Student: What surface does this nanobody cover on its target, a DUF7673 domain-containing protein?

Target: MTKNEESLGKLFGAQLVKSLIDIQATKVLRRLVPAALCHTETGGVVGRLLLGLEDGEAHPFNLNDLRRLDPILQDECLLVIALDGTAMLKVRQRIERDDNGRVVWALLNSMWAPKQPNA

Starting binder: QVQLQESGGGLVQPGGSLRLSCAASGFTFNTVAMSWVRQAPGEGREWVSTISTSNGSTYYVDSVKGRFTIARDNVKNTLYLLMDSLKSDDTAVYYCAKWVPRSGDYLEIYWGQGTQVTVSS

The two are predicted to dock like this:
């Protein structure tokens, strides 16, 4: 193997790791986003989690709410937290990749962002 | 086959009103969330309003709150957007949209063909 072939192999290896993380994030969000778009208690928990991952100060998330989810959905919420913690891609950026995603994110905010009191 | 056909657009002066309609066919209308989305020239698509299936909850982008009303008629399979107090910033093509979860992507939204709304004096 020449030095150029070894360098290309290392570049492809690093790109493969990024691709696997991307696949994991896509798979998890493919289940979480539709759940968050349901106007239900479960949808509210998932939706507030996704907003909180983008901006935890503006969208505080009560960790006790995870207990209200069925175990499969709990596991997927924990996975998205872990994937976000790797800092490879932020949840909002991944959702807003196209016009459809921008519509999805805007709707999630309208549904689940806390309202600021004016009084 | 999903079909969405918007109508009711036109040219209107600022402060005017329009009612947009979207005739839907090819799916069970009362089981899906429906939205209005608009696109101004040279811009991305902007979400305007959504009506949920579960309890009929309605959501609006802040710039249209108090001026626009989304409604659905499940007997006629028709989605409406009642637009009052129109402003020049509301000029756009308005699309009716159906929400569809889909394997291989996050979510897919089916779009109608659009109806032009132009607000100018």
């Amino acid at each position: 193997m020449t030095k150029n072939e070894e360098s290309l192999g290392k570049l492809f290896g690093a790109q493969l790791v990024k691709s696997l993380i991307d696949i994991q994030a896509t798979k998890v969000l493919r289940r979480l986003v539709p759940a968050a778009l349901c106007h239900t208690e479960t949808g509210g928990v998932v939706g507030r989690l996704l907003l909180g991952l983008e901006d935890g100060e503006a969208h505080p998330f009560n960790l006790n709410d995870l207990r209200r989810l069925d175990p499969i959905l709990q596991d997927e919420c924990l996975l998205v937290i872990a994937l976000d913690g790797t800092a490879m891609l932020k949840v909002r950026q991944r959702i807003e990749r196209d016009d459809n995603g921008r519509v999805v994110w805007a709707l999630l905010n309208s549904m689940w962002a806390p309202k600021q009191p004016n009084a | 086959q999903v079909q969405l056909q918007e109508s009711g657009g036109g040219l209107v002066q600022p402060g005017g009103s329009l009612r947009l309609s979207c005739a839907a066919s090819g799916f069970t209308f009362n089981t899906v969330a429906m939205s209005w989305v608009r696109q101004a020239p040279g811009e991305g698509r902007e979400w305007v309003s959504t009506i949920s299936t579960s309890n009929g909850s309605t959501y609006y982008v802040d710039s249209v709150k108090g001026r626009f009303t989304i409604a659905r008629d499940n007997v006629k399979n028709t989605l409406y957007l009642l637009m009052d107090s129109l402003k020049s910033d509301d000029t756009a093509v308005y699309y009716c949209a159906k929400w569809v979860p889909r394997s291989g992507d996050y979510l897919e939204i089916y779009w109608g063909q659009g109806t032009q709304v132009t607000v100018s004096s």

Tutor: A mostly helical, hydrophobic patch, including target L29, V33, L37, V103, V104 and L107, bordered by loop residues H39 and N100. Numbering is sequential along each chain, not by an antibody scheme. All structures and binding effects here are computed rather than measured.

Student: In the first round, is S57N/Y59K likely to harm binding?

Tutor: In CDR2, S57 grazes target H39, while Y59 hydrogen-bonds to it and packs against target H39, L107, S110 and M111. Yes, likely very harmful. No reliable pose emerges, perhaps because charged lysine is a poor replacement for a ring on that surface.

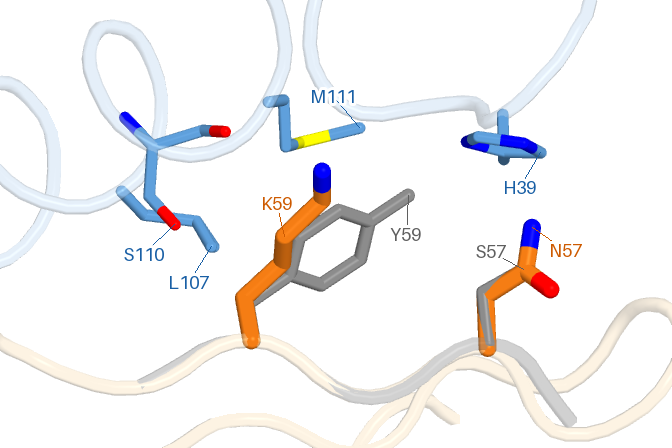
S57N/Y59K overlaid on the baseline pose near target H39, L107, S110 and M111, with old side chains gray, new ones orange and target residues blue. Each close-up shows one of several predicted models, with close polar atoms joined by dashes; a bond that most other predictions lack is treated as absent in the text.

Student: Would you expect R102Y/I109V to loosen the binder's hold?

Tutor: In CDR3, R102 brushes target R30, and I109 rests on target N100 and V103. No, the predicted hold is about unchanged, so the baseline stays. Tyrosine finds no lasting contact and valine only skims target N100, losses that seem tolerable.

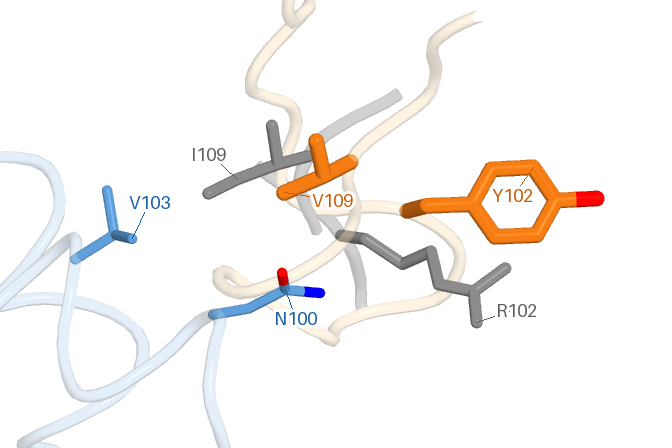
R102Y/I109V with target N100 and V103.

Student: Which direction does binding move with N55L/Y106D?

Tutor: CDR2's N55 grazes target H39; CDR3's Y106 lies against target L29 and I95 and hydrogen-bonds to R94's backbone. Sharply downward, by prediction. There is no dependable pose; putting a charge beside hydrophobic residues may be costly.

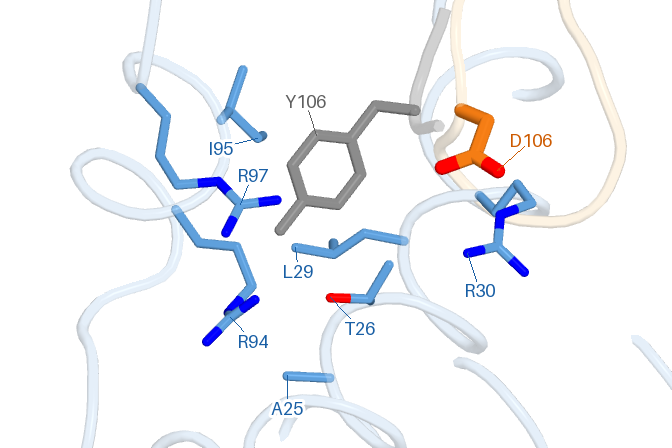
Y106D overlaid on the baseline pose near target L29, R94 and I95.

Student: I'm tempted to drop S57H. Would I miss a better binder?

Tutor: Binder S57 hardly reaches target H39. Yes, keep it; it is predicted to bind better and becomes the baseline. Histidine both packs against H39 and hydrogen-bonds to it, probably because the larger polar ring spans the gap.

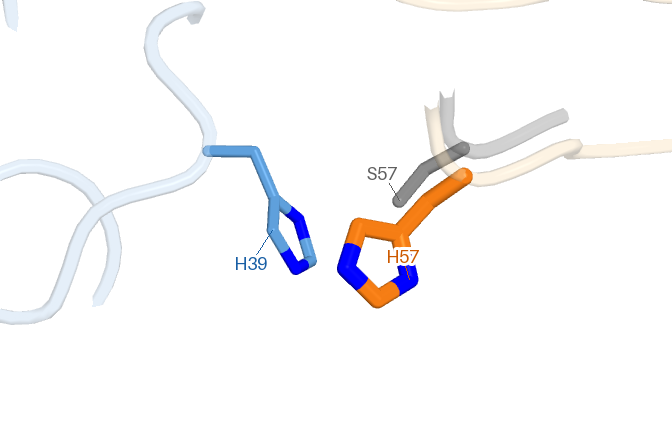
S57H beside target H39.

Student: What is the expected affinity change for Y106M?

Tutor: In this baseline, Y106 contacts target R30, V33, D98 and V104, hydrogen-bonding to D98. A decrease is expected. Methionine packs only against target I95, and binder H57 loses its bond to target H39; both changes may contribute.

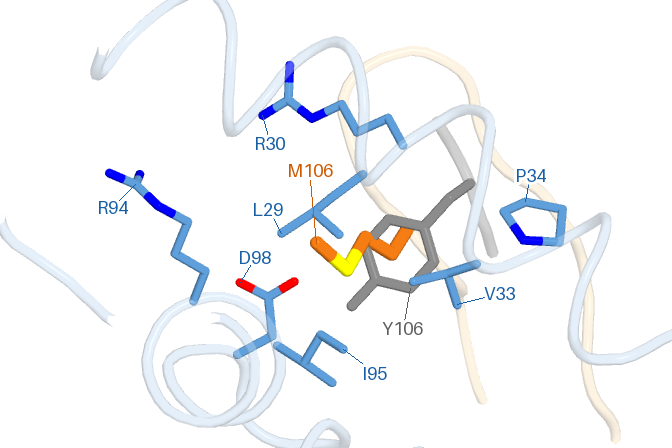
Y106M among target R30, V33, I95 and D98.

Student: What's W99L/Y106M likely to do to binding?

Tutor: CDR3's W99 sits on target V103, V104 and L107, and Y106 has the contacts just described. Likely enhance it, making this the baseline. L99 only brushes target L107, but M106 now nestles against target L29, R30, V33 and I95. Binder R45 gains contact with target D99, binder I109 with target V103, and binder L107's backbone hydrogen-bonds to target N100. Since Y106M alone does worse, removing the bulky tryptophan may let CDR3 settle differently.

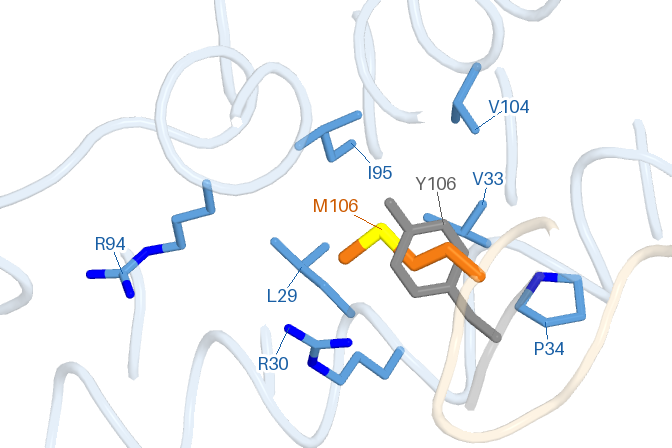
Y106M among target L29, R30, V33 and I95.

Student: Is P101V likely to be harmful to binding?

Tutor: CDR3's P101 rests against target P34 and L37. Yes, likely harmful. Valine keeps P34 but loses L37, suggesting that proline's ring provides a fit or loop shape that valine cannot.

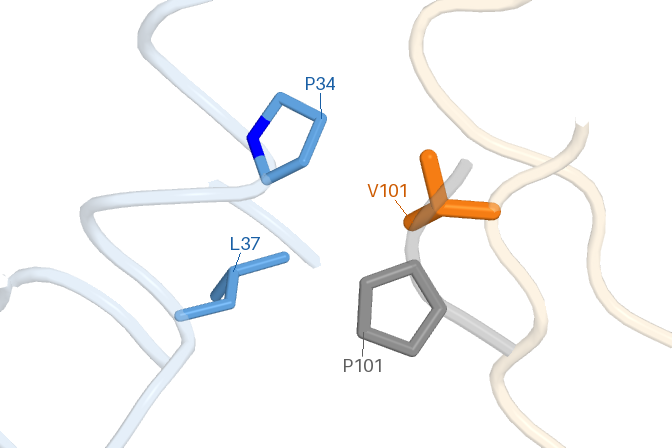
P101V beside target P34 and L37.

Student: Would you expect Y59L/R102V to loosen the hold?

Tutor: Binder Y59 hydrogen-bonds to target H39 and covers target L107, S110 and M111; binder R102 skims target R30 and P34. Yes, the modelled hold loosens greatly. Leucine retains only S110 and M111, valine skims as arginine does, and binder M106 loses target L29. The missing tyrosine is the likelier cause, though it isn't isolated.

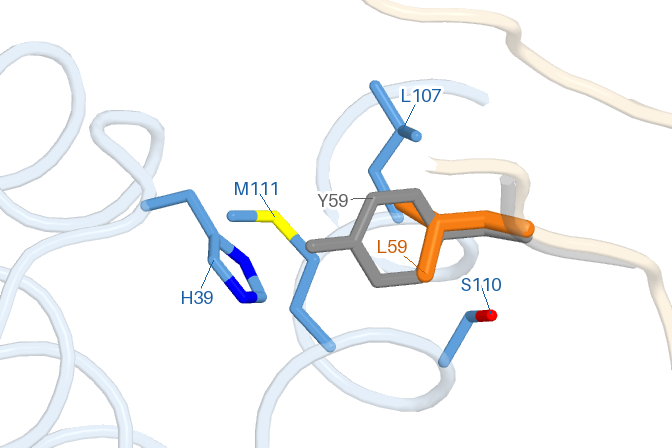
Y59L with target H39, L107, S110 and M111.

Student: Which way does binding move with S52R/S103Q/D105N?

Tutor: CDR2's S52 has no stable contact. In CDR3, S103 grazes target R30, R31 and P34, and D105 grazes R30. Upward, by prediction, and all three enter the baseline. R52 hydrogen-bonds to target L37's backbone and leans on target H39, while Q103 and N105 touch only lightly. Binder M106 gains target D98, though binder R45 loses target D99 and binder T50 loses target L107. Arginine's reach may help, as may removing a negative charge, but the credit can't be divided.

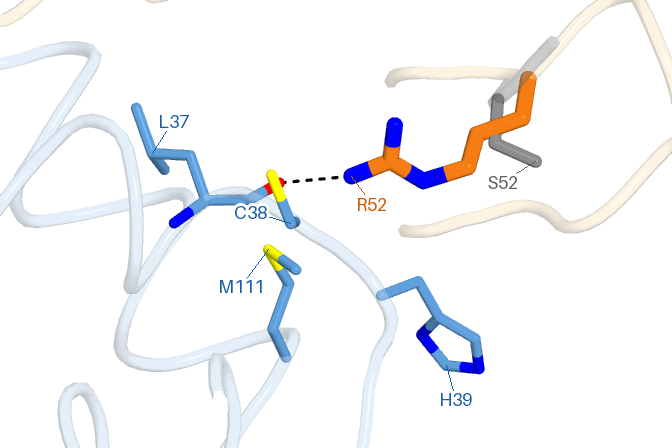
S52R near target L37, C38 and H39.

Student: If I drop R52S/H57S/N105D from the panel, do I miss a better binder?

Tutor: Binder R52 holds target L37 and H39, H57 also meets H39, and N105 brushes target R30 and P34. No, drop it; predicted binding declines steeply. S52 and D105 make no steady contact, and binder M106 loses target D98. A hydrogen bond from S57 to target H39 and restored packing by binder R45 and T50 apparently cannot compensate.

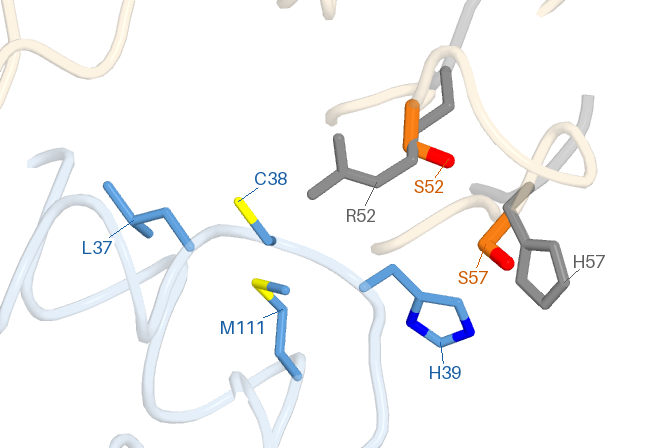
R52S/H57S near target L37, C38 and H39.

Student: What affinity change is expected for Q103V/I109Q?

Tutor: Binder Q103 skims target R30, R31 and P34, while I109 packs against target N100 and V103. A large predicted decrease. The new valine settles on target R31 and P34, but Q109 keeps only N100. Since the earlier I109V variant is tolerated despite also losing target V103, glutamine's polarity or the change at binder position 103 may be responsible.

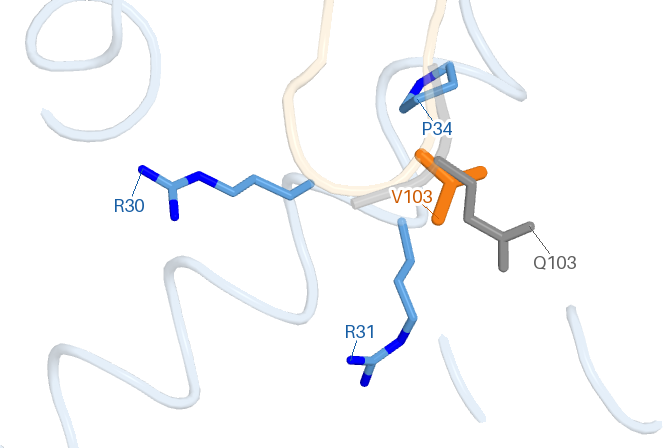
Q103V beside target R30, R31 and P34.

Student: What's P101Y/G104E likely to do?

Tutor: Binder P101 sits on target P34 and L37, and G104, also in CDR3, grazes target R30. Likely diminish binding greatly. Tyrosine loses L37, and glutamate still only grazes R30. Binder M106 loses target L29 and D98, and the bond to target N100 disappears, despite gains at binder T50 and H57. Replacing proline and glycine plausibly distorts the loop.

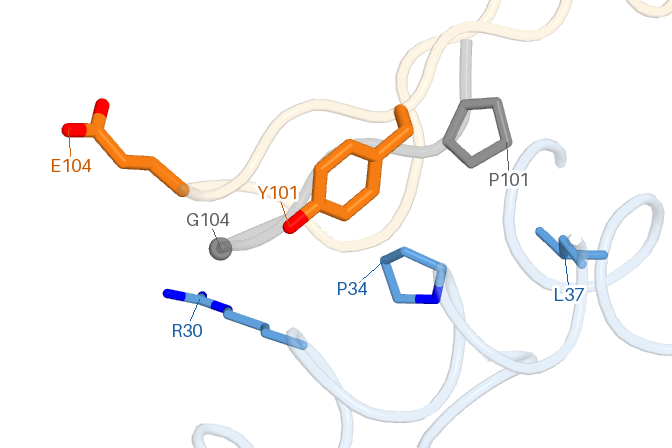
P101Y/G104E with target R30, P34 and L37.

Student: Is T50D/P101A likely to hurt binding?

Tutor: CDR2's T50 just reaches target L107, and P101 contacts target P34 and L37. Yes, likely by a lot. Alanine loses L37. Target L107 gains packing from binder L99 but loses it from binder Y59, and aspartate still barely reaches it. A charge beside that leucine could add to the cost.

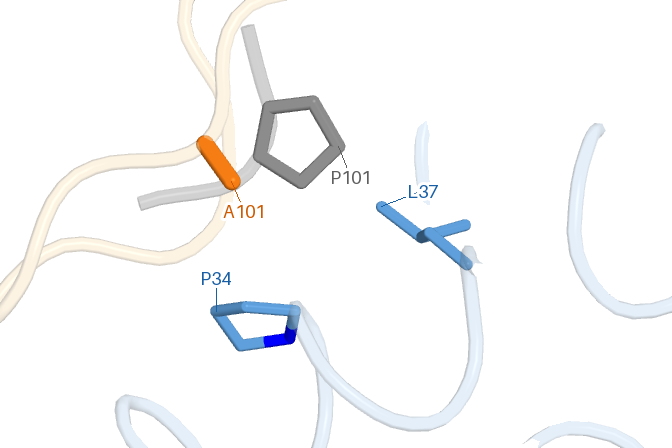
P101A beside target P34 and L37.

Student: Would P101L loosen the hold?

Tutor: It replaces the same proline on target P34 and L37. Yes, the predicted hold is far looser. Leucine keeps only P34, the pose shifts, and binder R52 loses target L37 and H39. Extra bulk in CDR3 seems to unseat CDR2 as well.

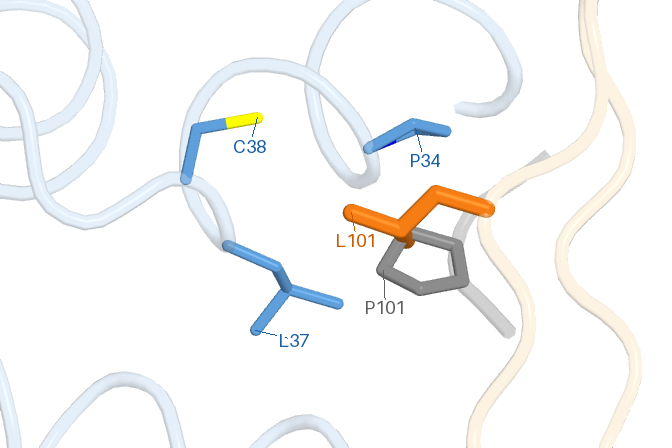
P101L near target P34, L37 and C38.

Student: Which direction does binding take with R52E/H57S/N105D?

Tutor: Binder R52 bonds to target L37's backbone and joins H57 against target H39; N105 skims target R30 and P34. Far downward, as computed. No convincing pose forms. Glutamate cannot donate a hydrogen bond as arginine does, which may matter, though the serine version fares badly too.

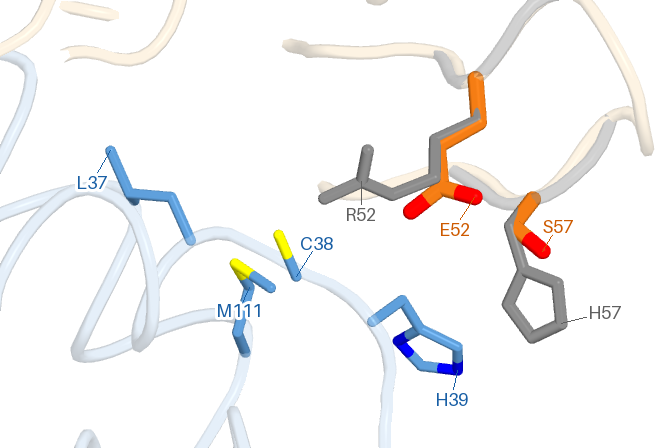
R52E/H57S overlaid on the baseline pose near target L37 and H39.

Student: I'm tempted to skip R52M/M106L/L107Y. Would I miss a better binder?

Tutor: Binder R52 engages target L37 and H39, and M106 spans target L29, R30, V33, I95 and D98. CDR3's L107 touches target V104 and bonds through its backbone to target N100. No, skip it; predicted binding declines. M52 meets target M111 instead, and L106 loses I95 and D98. Y107 packs against target N100, G101 and V104, hydrogen-bonding to D98 and G101's backbone, while binder W111 bonds to N100. Those gains apparently don't repay the losses.

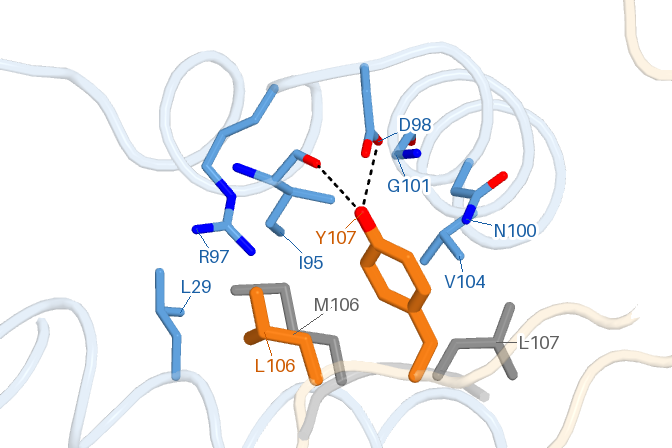
M106L/L107Y among target L29, I95, D98, N100, G101 and V104.

Student: What is the expected affinity change for Y59L/P101L/L107D?

Tutor: Binder Y59 engages target H39, L107, S110 and M111; P101 meets target P34 and L37; binder L107 meets target N100 and V104. A large decrease is expected. No trustworthy pose remains, plausibly because separate parts of the interface are disturbed together.

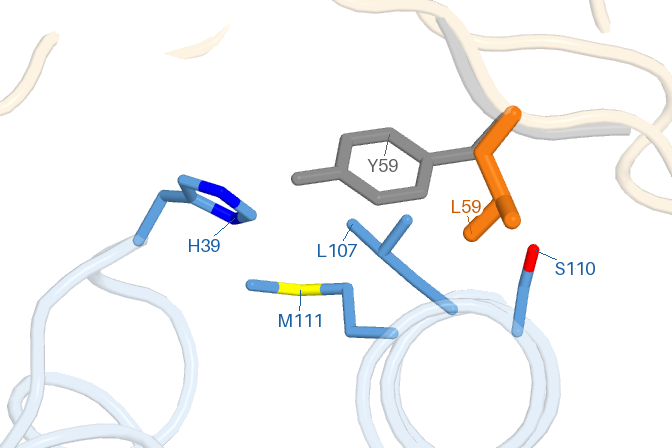
Y59L overlaid on the baseline pose near target H39, L107, S110 and M111.

Student: What's R52S/M106Y likely to do to binding?

Tutor: Binder R52 holds target L37 and H39, and M106 covers target L29, R30, V33, I95 and D98. Likely diminish it sharply. Tyrosine keeps methionine's partners and binder H57 gains a bond to target H39, but serine makes no lasting contact. That points toward arginine's loss without proving it.

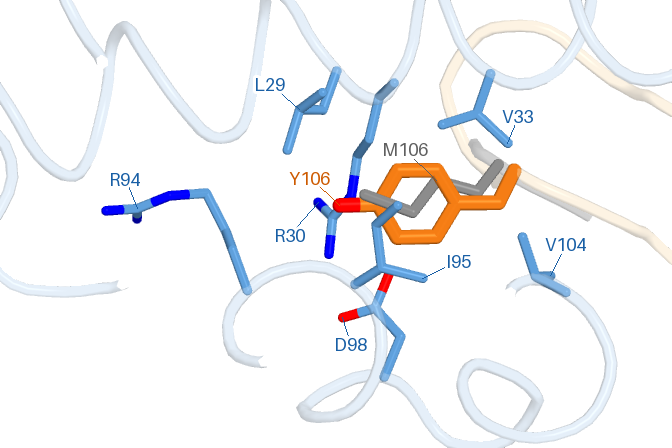
M106Y among target L29, R30, V33, I95 and D98.

Student: Is T50V/M106Y likely to be harmful?

Tutor: Binder T50 brushes target L107, and M106 covers that same patch around target V33 and I95. Yes, likely very harmful. With no reliable pose, contacts can't explain it. This round and the previous one share M106Y, so tyrosine may suit this baseline poorly, but neither isolates it.

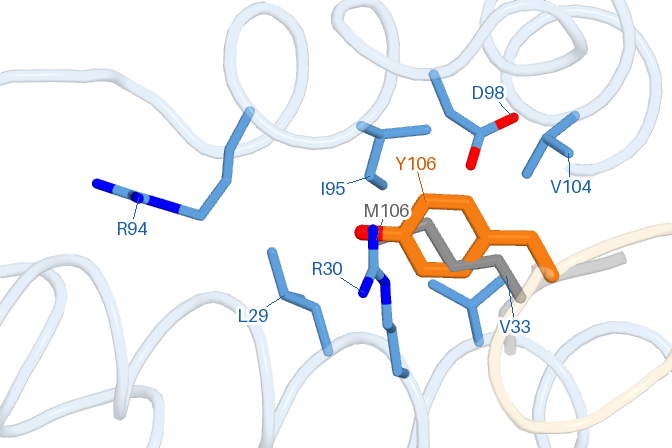
M106Y overlaid on the baseline pose near target L29, V33, I95 and D98.

Student: Which design comes out best overall?

Tutor: The one carrying S52R/S57H/W99L/S103Q/D105N/Y106M. It is predicted to bind far better than the start, with a confidently modelled interface.

Final binder: QVQLQESGGGLVQPGGSLRLSCAASGFTFNTVAMSWVRQAPGEGREWVSTIRTSNGHTYYVDSVKGRFTIARDNVKNTLYLLMDSLKSDDTAVYYCAKLVPRQGNMLEIYWGQGTQVTVSS

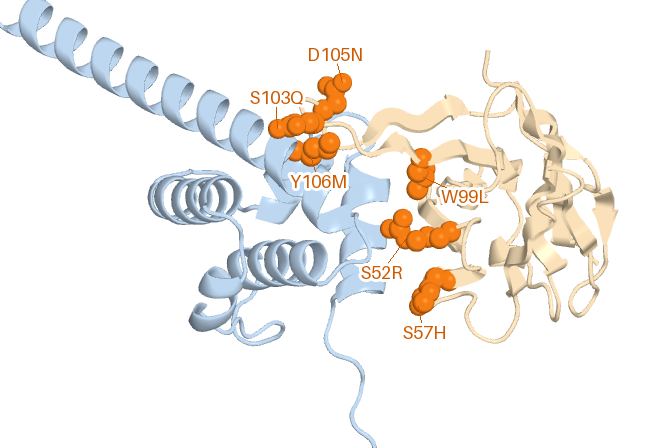
The final complex, with the target pale blue, the binder pale orange and side chains that differ from the start as orange spheres.

Student: So what does this target want from a binder?

Tutor: Around target L37 and H39, the predictions favor large CDR2 side chains that can both pack and hydrogen-bond: R52, H57 and Y59. That tyrosine and framework W47 also lay aromatic rings on the helix bearing target L107 and S110.

In CDR3, they favor proline at 101 against target P34 and L37, and flexible methionine at 106, paired with leucine at 99, to cover target L29, V33 and I95. Hydrophobic binder L107 and I109 cover target V104 and V103 respectively, and both reach target N100.

They disfavor every tried replacement of binder P101. Variants that put a charge at binder 50, 59, 104, 106 or 107, or give up R52 or Y59, also fare poorly, though each carries other substitutions too.